# Designing a minibinder against RsbW

A phenylalanine at the start of a helix marks this site on the bacterial serine-protein kinase RsbW. The helix runs on through small and hydrophobic residues, with arginines nearby and a strand alongside.

Target sequence: MTVSAATADAAADRPDVEIRLPADGAFVSVLRITTAGLAARLDFTIEDIEDLRIAVGEACAMVLPEADEGADLVGRFFLRPGELTVSVAVASAQPAAPDYDSFAWQVLTTLATSADVGTSQGQFLVTMVMHSTALGDGR

Starting binder: DDDDDDDDESAEIDIGGFKIEADNIKEIKEALKAFLKLILKGTPNGEKQLEALMKILDEEFEEMERMAEEN

Predicted structure:
């Protein structure tokens, strides 16, 4: 009960890095670079970093069309040894239902260890987790 | 009334409570360079990783600027 309730609120916990940007496709590059840097800090391989950059781009492609006028694009990063969690979000009062057949979703779920899409407190967000293959066996 | 508060181009980066603010694309690029140098400082492969990341950063910003300049 106690730990699971805190775990369910882990996405509401303070991220290690948070970036707030204009909700515009041009600024997706900022999130990709930040992701690459943090993955490098966590000693991810170059191949994992490339996959993460692609996955972040697809996650942004899912959320940006749903952004309300004047919304920011917000990236939140949670670092653990061998694991990077990235959440991208926009304010969206009435987002379309997630399209689980979209190219973006198919790419995201192929490249990330796990991914989730949903809404929280007026935000439409995609969250992904990537485990480093550099850790080898027993991950 | 001051309705011309156009902070839409601004960016804010919060690293464990340390905030970096940038008001335009040029400042965002410089903030990211500083951020990469900071997070990779002292790591065993930090200089090599930083060199690779700076190349990626340049490529991403060229794409960003191209998108912003096209009609």
């Amino acid at each position: 009960m106690t730990v699971s309730a805190a775990t369910a609120d882990a996405a509401a916990d303070r991220p290690d890095v948070e970036i707030r940007l204009p909700a515009d496709g041009a600024f997706v590059s900022v999130l990709r670079i930040t992701t690459a840097g943090l993955a490098a800090r966590l000693d991810f391989t170059i191949e994992d970093i490339e996959d993460l950059r692609i996955a972040v781009g697809e996650a942004c492609a899912m959320v940006l069309p749903e952004a309300d006028e004047g919304a920011d694009l917000v990236g939140r990063f949670f670092l653990r040894p061998g694991e990077l969690t990235v959440s991208v979000a926009v304010a969206s009062a009435q987002p379309a239902a997630p399209d689980y057949d979209s190219f973006a979703w198919q790419v995201l779920t192929t490249l990330a260890t796990s991914a989730d899409v949903g809404t929280s407190q007026g935000q439409f967000l995609v969250t992904m987790v990537m485990h480093s293959t550099a850790l080898g066996d027993g991950r | 009334d001051d309705d011309d508060d156009d902070d839409d181009e601004s960016a804010e980066i919060d690293i464990g409570g340390f905030k970096i603010e940038a008001d335009n694309i040029k400042e965002i690029k410089e903030a990211l360079k500083a951020f990469l140098k900071l997070i990779l400082k002292g790591t065993p492969n930090g200089e090599k990783q930083l060199e690779a990341l700076m190349k990626i950063l340049d490529e991403e910003f060229e794409e960003m600027e191209r998108m912003a300049e096209e009609n």

The 71-residue binder lays two helices against the helix bearing the target's Phe27, and pairs a strand with the target's strand. Every structure and binding verdict here comes from computation, not experiment. All mutations are in the binder, and each variant is built on, and compared with, the best design so far.

## The two helices

What happens with I28T in the first helix and E60L in the second? The variant underperforms badly in silico. The binder's Glu60 hydrogen-bonds to the target's Ser29 and forms salt bridges with Arg32 and Arg53, whereas leucine only rests against Ile33. Binder Thr28 also loses isoleucine's packing against target Phe27 and Val30, so either mutation could be responsible.

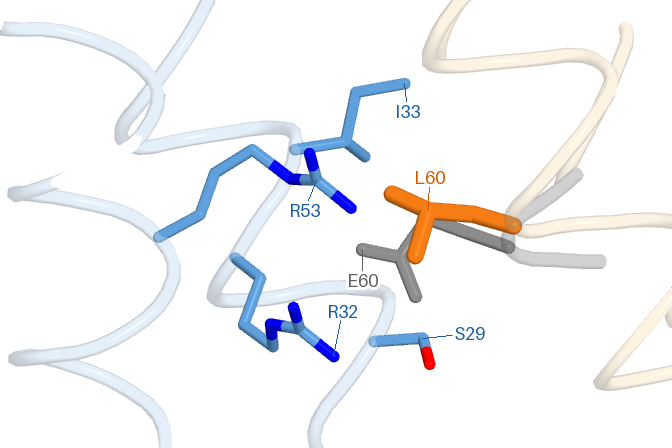
E60L beside target Ser29, Arg32, Ile33 and Arg53, with the old side chain gray, the new one orange and the target's residues blue. The close-ups each come from a single predicted structure, whose polar contacts are dashed; the description keeps to bonds found in a majority of the models.

How does I39D fare together with E60Q? The pair is predicted to destabilize the complex greatly. Binder Asp39 gains a salt bridge to target Arg41, but gives up a backbone hydrogen bond there and the packing against Gly37 and Leu38. Binder Gln60 hydrogen-bonds to target Arg53 but, being neutral, cannot form glutamate's salt bridges.

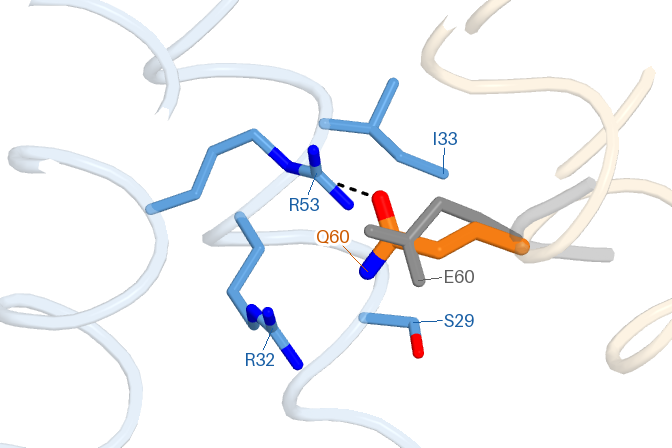
E60Q with target Ser29, Arg32, Ile33 and Arg53, the old binder laid onto the new pose.

## The strand and the helices beside it

What does G16N do in the loop after the binder's strand? It outperforms the starting design in silico and is carried forward. Glycine pairs its backbone with the target's Asp16, while asparagine lies against Val17 and hydrogen-bonds to the backbone of Glu18. The strand pairing slides too: binder Asp14 now pairs with target Arg20, and binder Ile13 moves from target Ile19 to Leu21 and Phe27. The gain may come from this whole rearrangement.

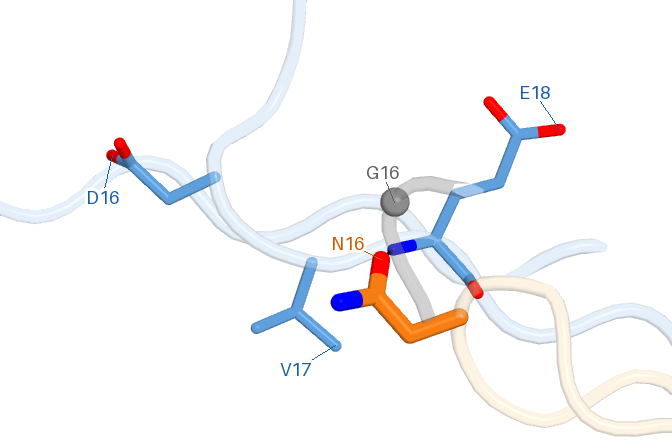
G16N with target Asp16, Val17 and Glu18, the old binder laid onto the new pose.

And Q49V with M67K, both in the second helix? This variant underperforms in silico. Binder Val49 still touches the target's Ala40 but lacks glutamine's ability to hydrogen-bond to its backbone. Binder Lys67 loses methionine's contact with target Gly25 and Ala26. The pose also shifts, returning the strand to its earlier pairing.

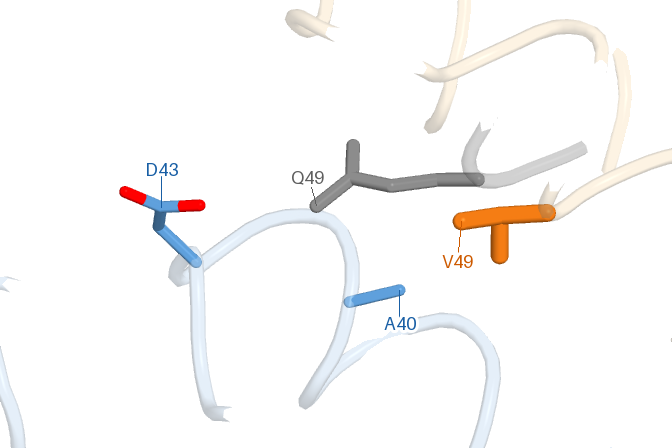
Q49V near target Ala40 and Asp43.

What about I13L in the strand and F35Y in the first helix? A large destabilization of the complex is predicted. Binder Leu13 meets target Ile19 instead of Leu21 and Phe27, and binder Tyr35 meets target Thr34 and Leu38 instead of Val17. Strand hydrogen bonds to the target's Glu18 and Arg20 disappear, suggesting that even these similar side chains upset the pairing.

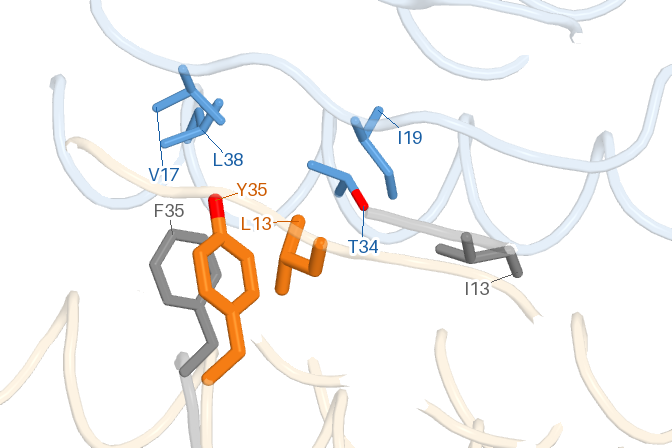
I13L and F35Y with target Val17, Ile19, Thr34 and Leu38, the old binder laid onto the new pose.

## Along the second helix

How do Q49K and A68L perform, near opposite ends of this helix? They are predicted to stabilize the complex, and both are kept. Binder Lys49 retains the hydrogen bond to the backbone of target Ala40 and adds a salt bridge to Asp43. Binder Leu68 covers target Ala26 and Phe27, where alanine only grazes Ala26. Both plausibly help, though the strand also slips back to its original pairing and binder Glu9 settles against target Phe27.

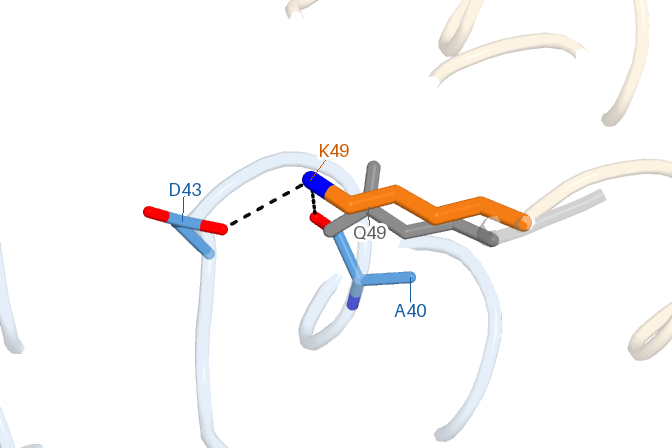
Q49K near target Ala40 and Asp43.

What follows from I25V, I56A and E60M together? The variant underperforms the best design so far in silico. Binder Met60 lies against the target's Ser29 and Ile33, without glutamate's hydrogen bonds or salt bridges. Binder Ala56 hardly reaches target Ile33, and binder Val25 loses a faint contact with target Phe27. Both polar and hydrophobic losses may contribute.

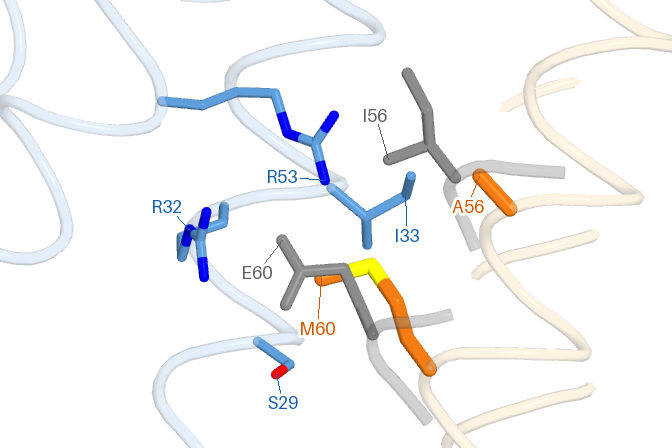
E60M and I56A with target Ser29, Arg32, Ile33 and Arg53.

What if K49F and M64K are joined by D8K in the N-terminal loop? The complex is predicted to be much less stable. Binder Phe49 touches the target's Ala40 and Ile46 but forfeits lysine's hydrogen bond and salt bridge. Binder Lys64 hydrogen-bonds to the backbone of target Ala26, yet abandons Phe27 and Ser29, and binder Glu60 loses its hydrogen bonds to that serine. Binder position 8 only skims the target with either side chain.

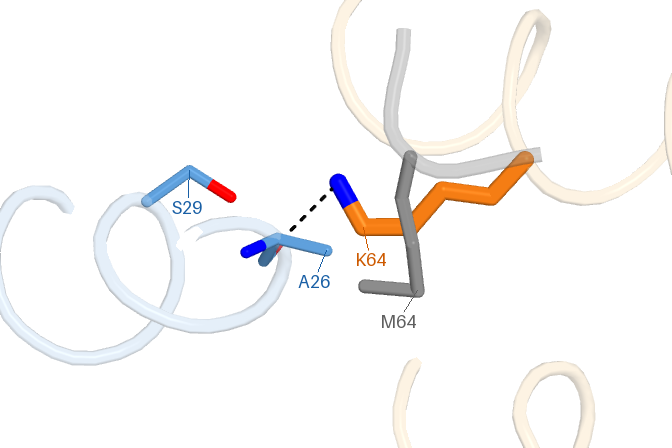
M64K with target Ala26 and Ser29, the old binder laid onto the new pose.

## The termini, strand and first helix

How does D8K fare alongside D4V and the strand mutation D14E? In silico, performance is about level, and the variant is not kept. Binder position 4 makes no lasting contact, and position 8 still brushes the target's Pro22 and Phe27. Binder Glu14 keeps its backbone pairing with target Glu18, although their like charges come close. D8K therefore seems an unlikely cause of the previous variant's drop.

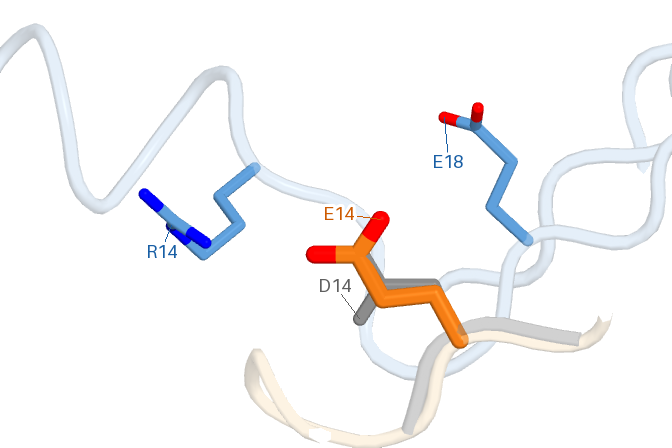
D14E near target Arg14 and Glu18.

And D14E by itself? Predicted stability is again essentially unchanged, so the binder keeps Asp14. Its hydrogen bond to target Glu18 runs between backbones, which probably explains why a longer acid is tolerated.

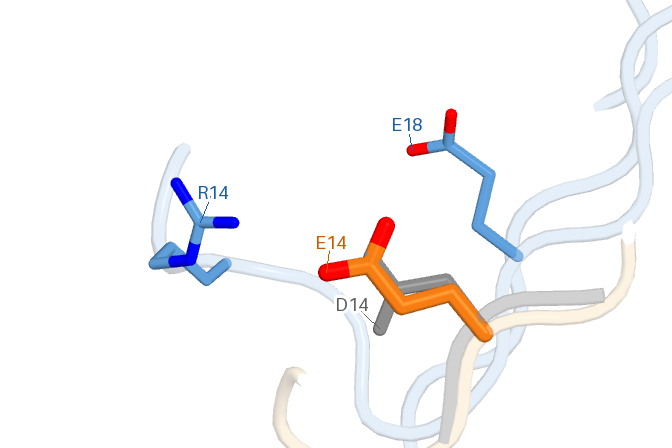
D14E as a single mutation, with target Arg14 and Glu18.

What comes of D6L and N71Q in the terminal loops, with L40M in the first helix? This variant outperforms in silico and becomes the best design so far. Binder Gln71, longer than asparagine, gains a hydrogen bond to the target's Asp24. Binder Met40 lies against target Ala40 and Arg41 just as leucine does, and binder Leu53 now reaches that alanine too. Binder position 6 stays clear of the target. The new contacts may explain the gain, but no mutation is tested alone.

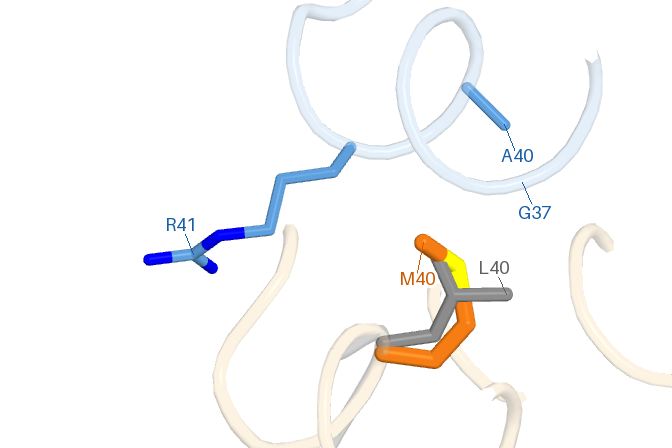
L40M with target Gly37, Ala40 and Arg41.

What do E12I in the strand and L32F in the first helix do? They neither stabilize nor destabilize the predicted complex appreciably, and are set aside. Binder Phe32 extends leucine's contact with target Val30 to Ile33 and Thr34. Binder Ile12, however, loses the backbone pairing with target Arg20, which passes to binder Asp14 as the pose shifts. Gains and losses may cancel.

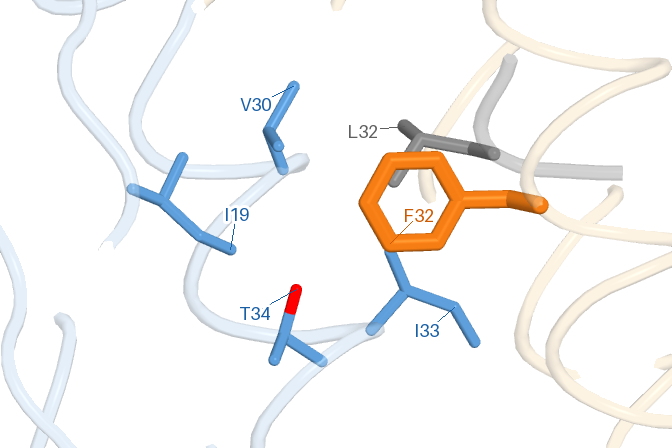
L32F with target Ile19, Val30, Ile33 and Thr34.

## Across the binding face

What is the effect of E60R alone, in the second helix? It underperforms by a wide margin in silico. Binder Arg60 only lies against target Ile33. The hydrogen bonds to target Ser29 and salt bridges to Arg32 and Arg53 vanish, and nearby packing loosens. A positive charge probably suits these arginines poorly, and the loss of glutamate's polar bonds fits every variant tried at this position.

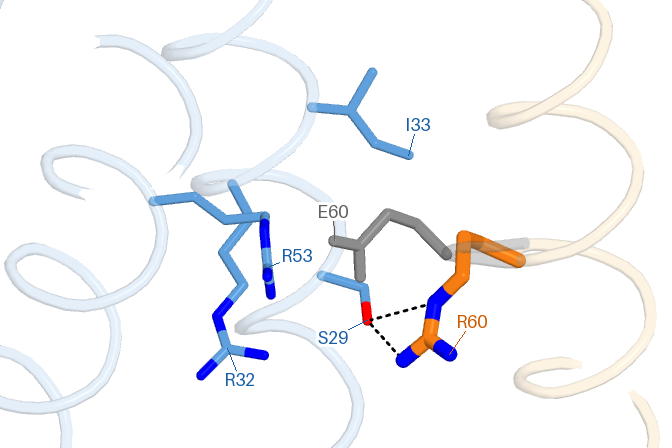
E60R with target Ser29, Arg32, Ile33 and Arg53.

What about I15V in the strand? It performs much like the best design so far in silico, and is not adopted. Isoleucine only grazes the target's Asp16, and valine grazes Asp16 and Val17, so there is apparently little packing to lose.

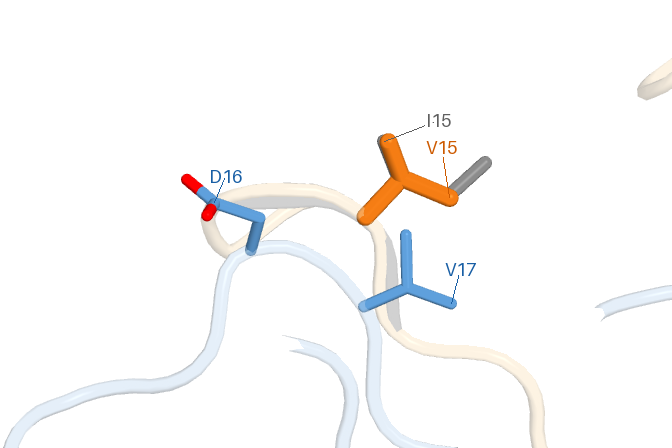
I15V near target Asp16 and Val17.

How do the loop mutations E9D and K41G fare? The complex is predicted to be about as stable as before, and neither is retained. Binder Asp9 rests against the target's Phe27, as glutamate does. Binder Gly41 gives up only a glancing contact with target Arg41, which binder Thr43 now leans against.

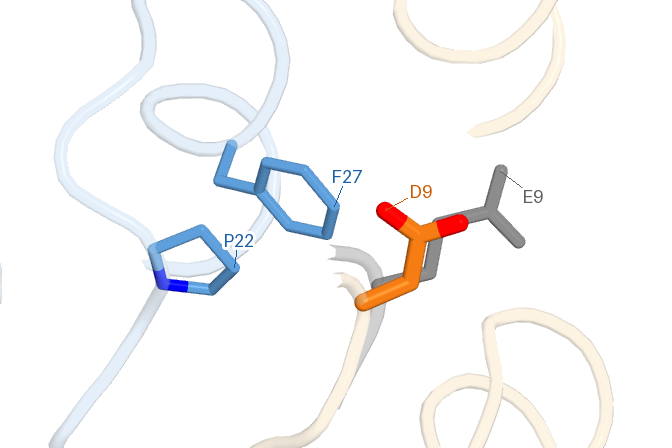
E9D near target Pro22 and Phe27.

What happens when I13V in the strand accompanies M64I and E70A in the second helix? Predicted stability falls sharply. Binder Val13 loses target Ile19, and binder Ile64 keeps only target Ser29, leaving Ala26 and Phe27. Binder position 70 is out of contact either way. The pose shifts and strand hydrogen bonds break, perhaps because the shorter side chains no longer hold strand and helix in place.

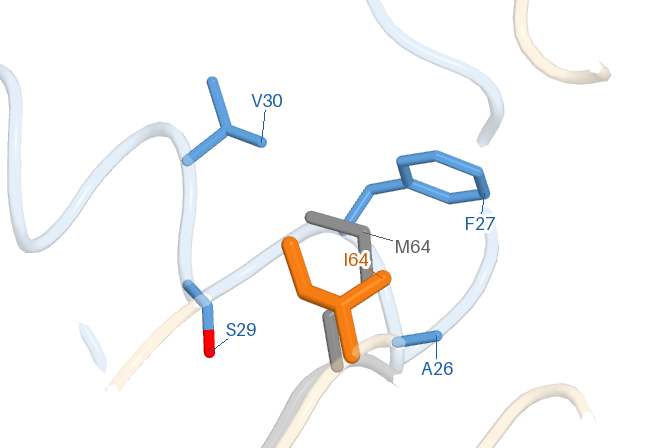
M64I with target Ala26, Phe27, Ser29 and Val30.

And I28V, T43V and L53F, in the first helix, the following loop and the second helix? Together they underperform severely in silico. Binder Val28 loses target Phe27, and binder Val43 lacks the hydroxyl needed for threonine's hydrogen bond to target Arg41. Binder Phe53 keeps leucine's contacts with the target's Ala36, Gly37 and Ala40 and adds Ile49. Its bulk could disturb neighboring packing, but its share of the loss is unknown.

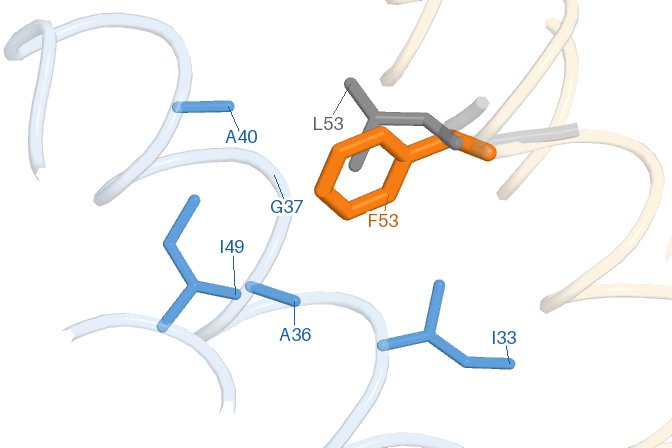
L53F with target Ile33, Ala36, Gly37, Ala40 and Ile49.

## The whole interface

The best design overall carries D6L, G16N, L40M, Q49K, A68L and N71Q. It far outperforms the starting design in silico, and its interface is predicted with confidence.

Final binder: DDDDDLDDESAEIDINGFKIEADNIKEIKEALKAFLKLIMKGTPNGEKKLEALMKILDEEFEEMERMLEEQ

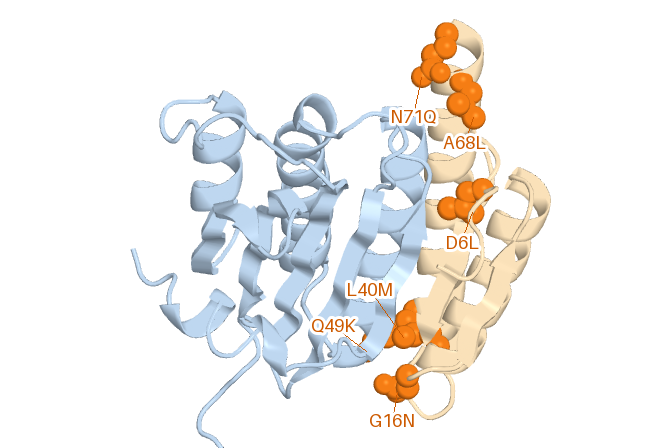
The final complex, with the target pale blue, the binder pale orange and side chains that differ from the start as orange spheres.

What does this target want from a binder? Most clearly, the predictions favor glutamate at binder position 60, facing the target's Ser29, Arg32 and Arg53. Variants with a hydrophobic, neutral polar or positive residue there all underperform.

The other preferences rest largely on combined mutations. The models favor hydrophobic cover for target Ala26 and Phe27 from binder Ile28, Met64, Met67 and Leu68, with binder Gln71 bonding to target Asp24. Along the target's helix they retain the binder's nonpolar Leu32, Phe35, Leu36, Ile39, Met40, Leu53, Ile56 and Leu57. At its far end they favor polar partners: binder Thr43 for target Arg41, and binder Lys49 for target Asp43 and the Ala40 backbone. Along the strand they favor intact backbone pairing, with isoleucine at binder position 13 and asparagine at 16.

The predictions argue against shortening or charging the hydrophobic side chains around the target's Phe27, and against replacing the binder's hydrogen-bonding residues at 43, 49 and 60 with nonpolar ones.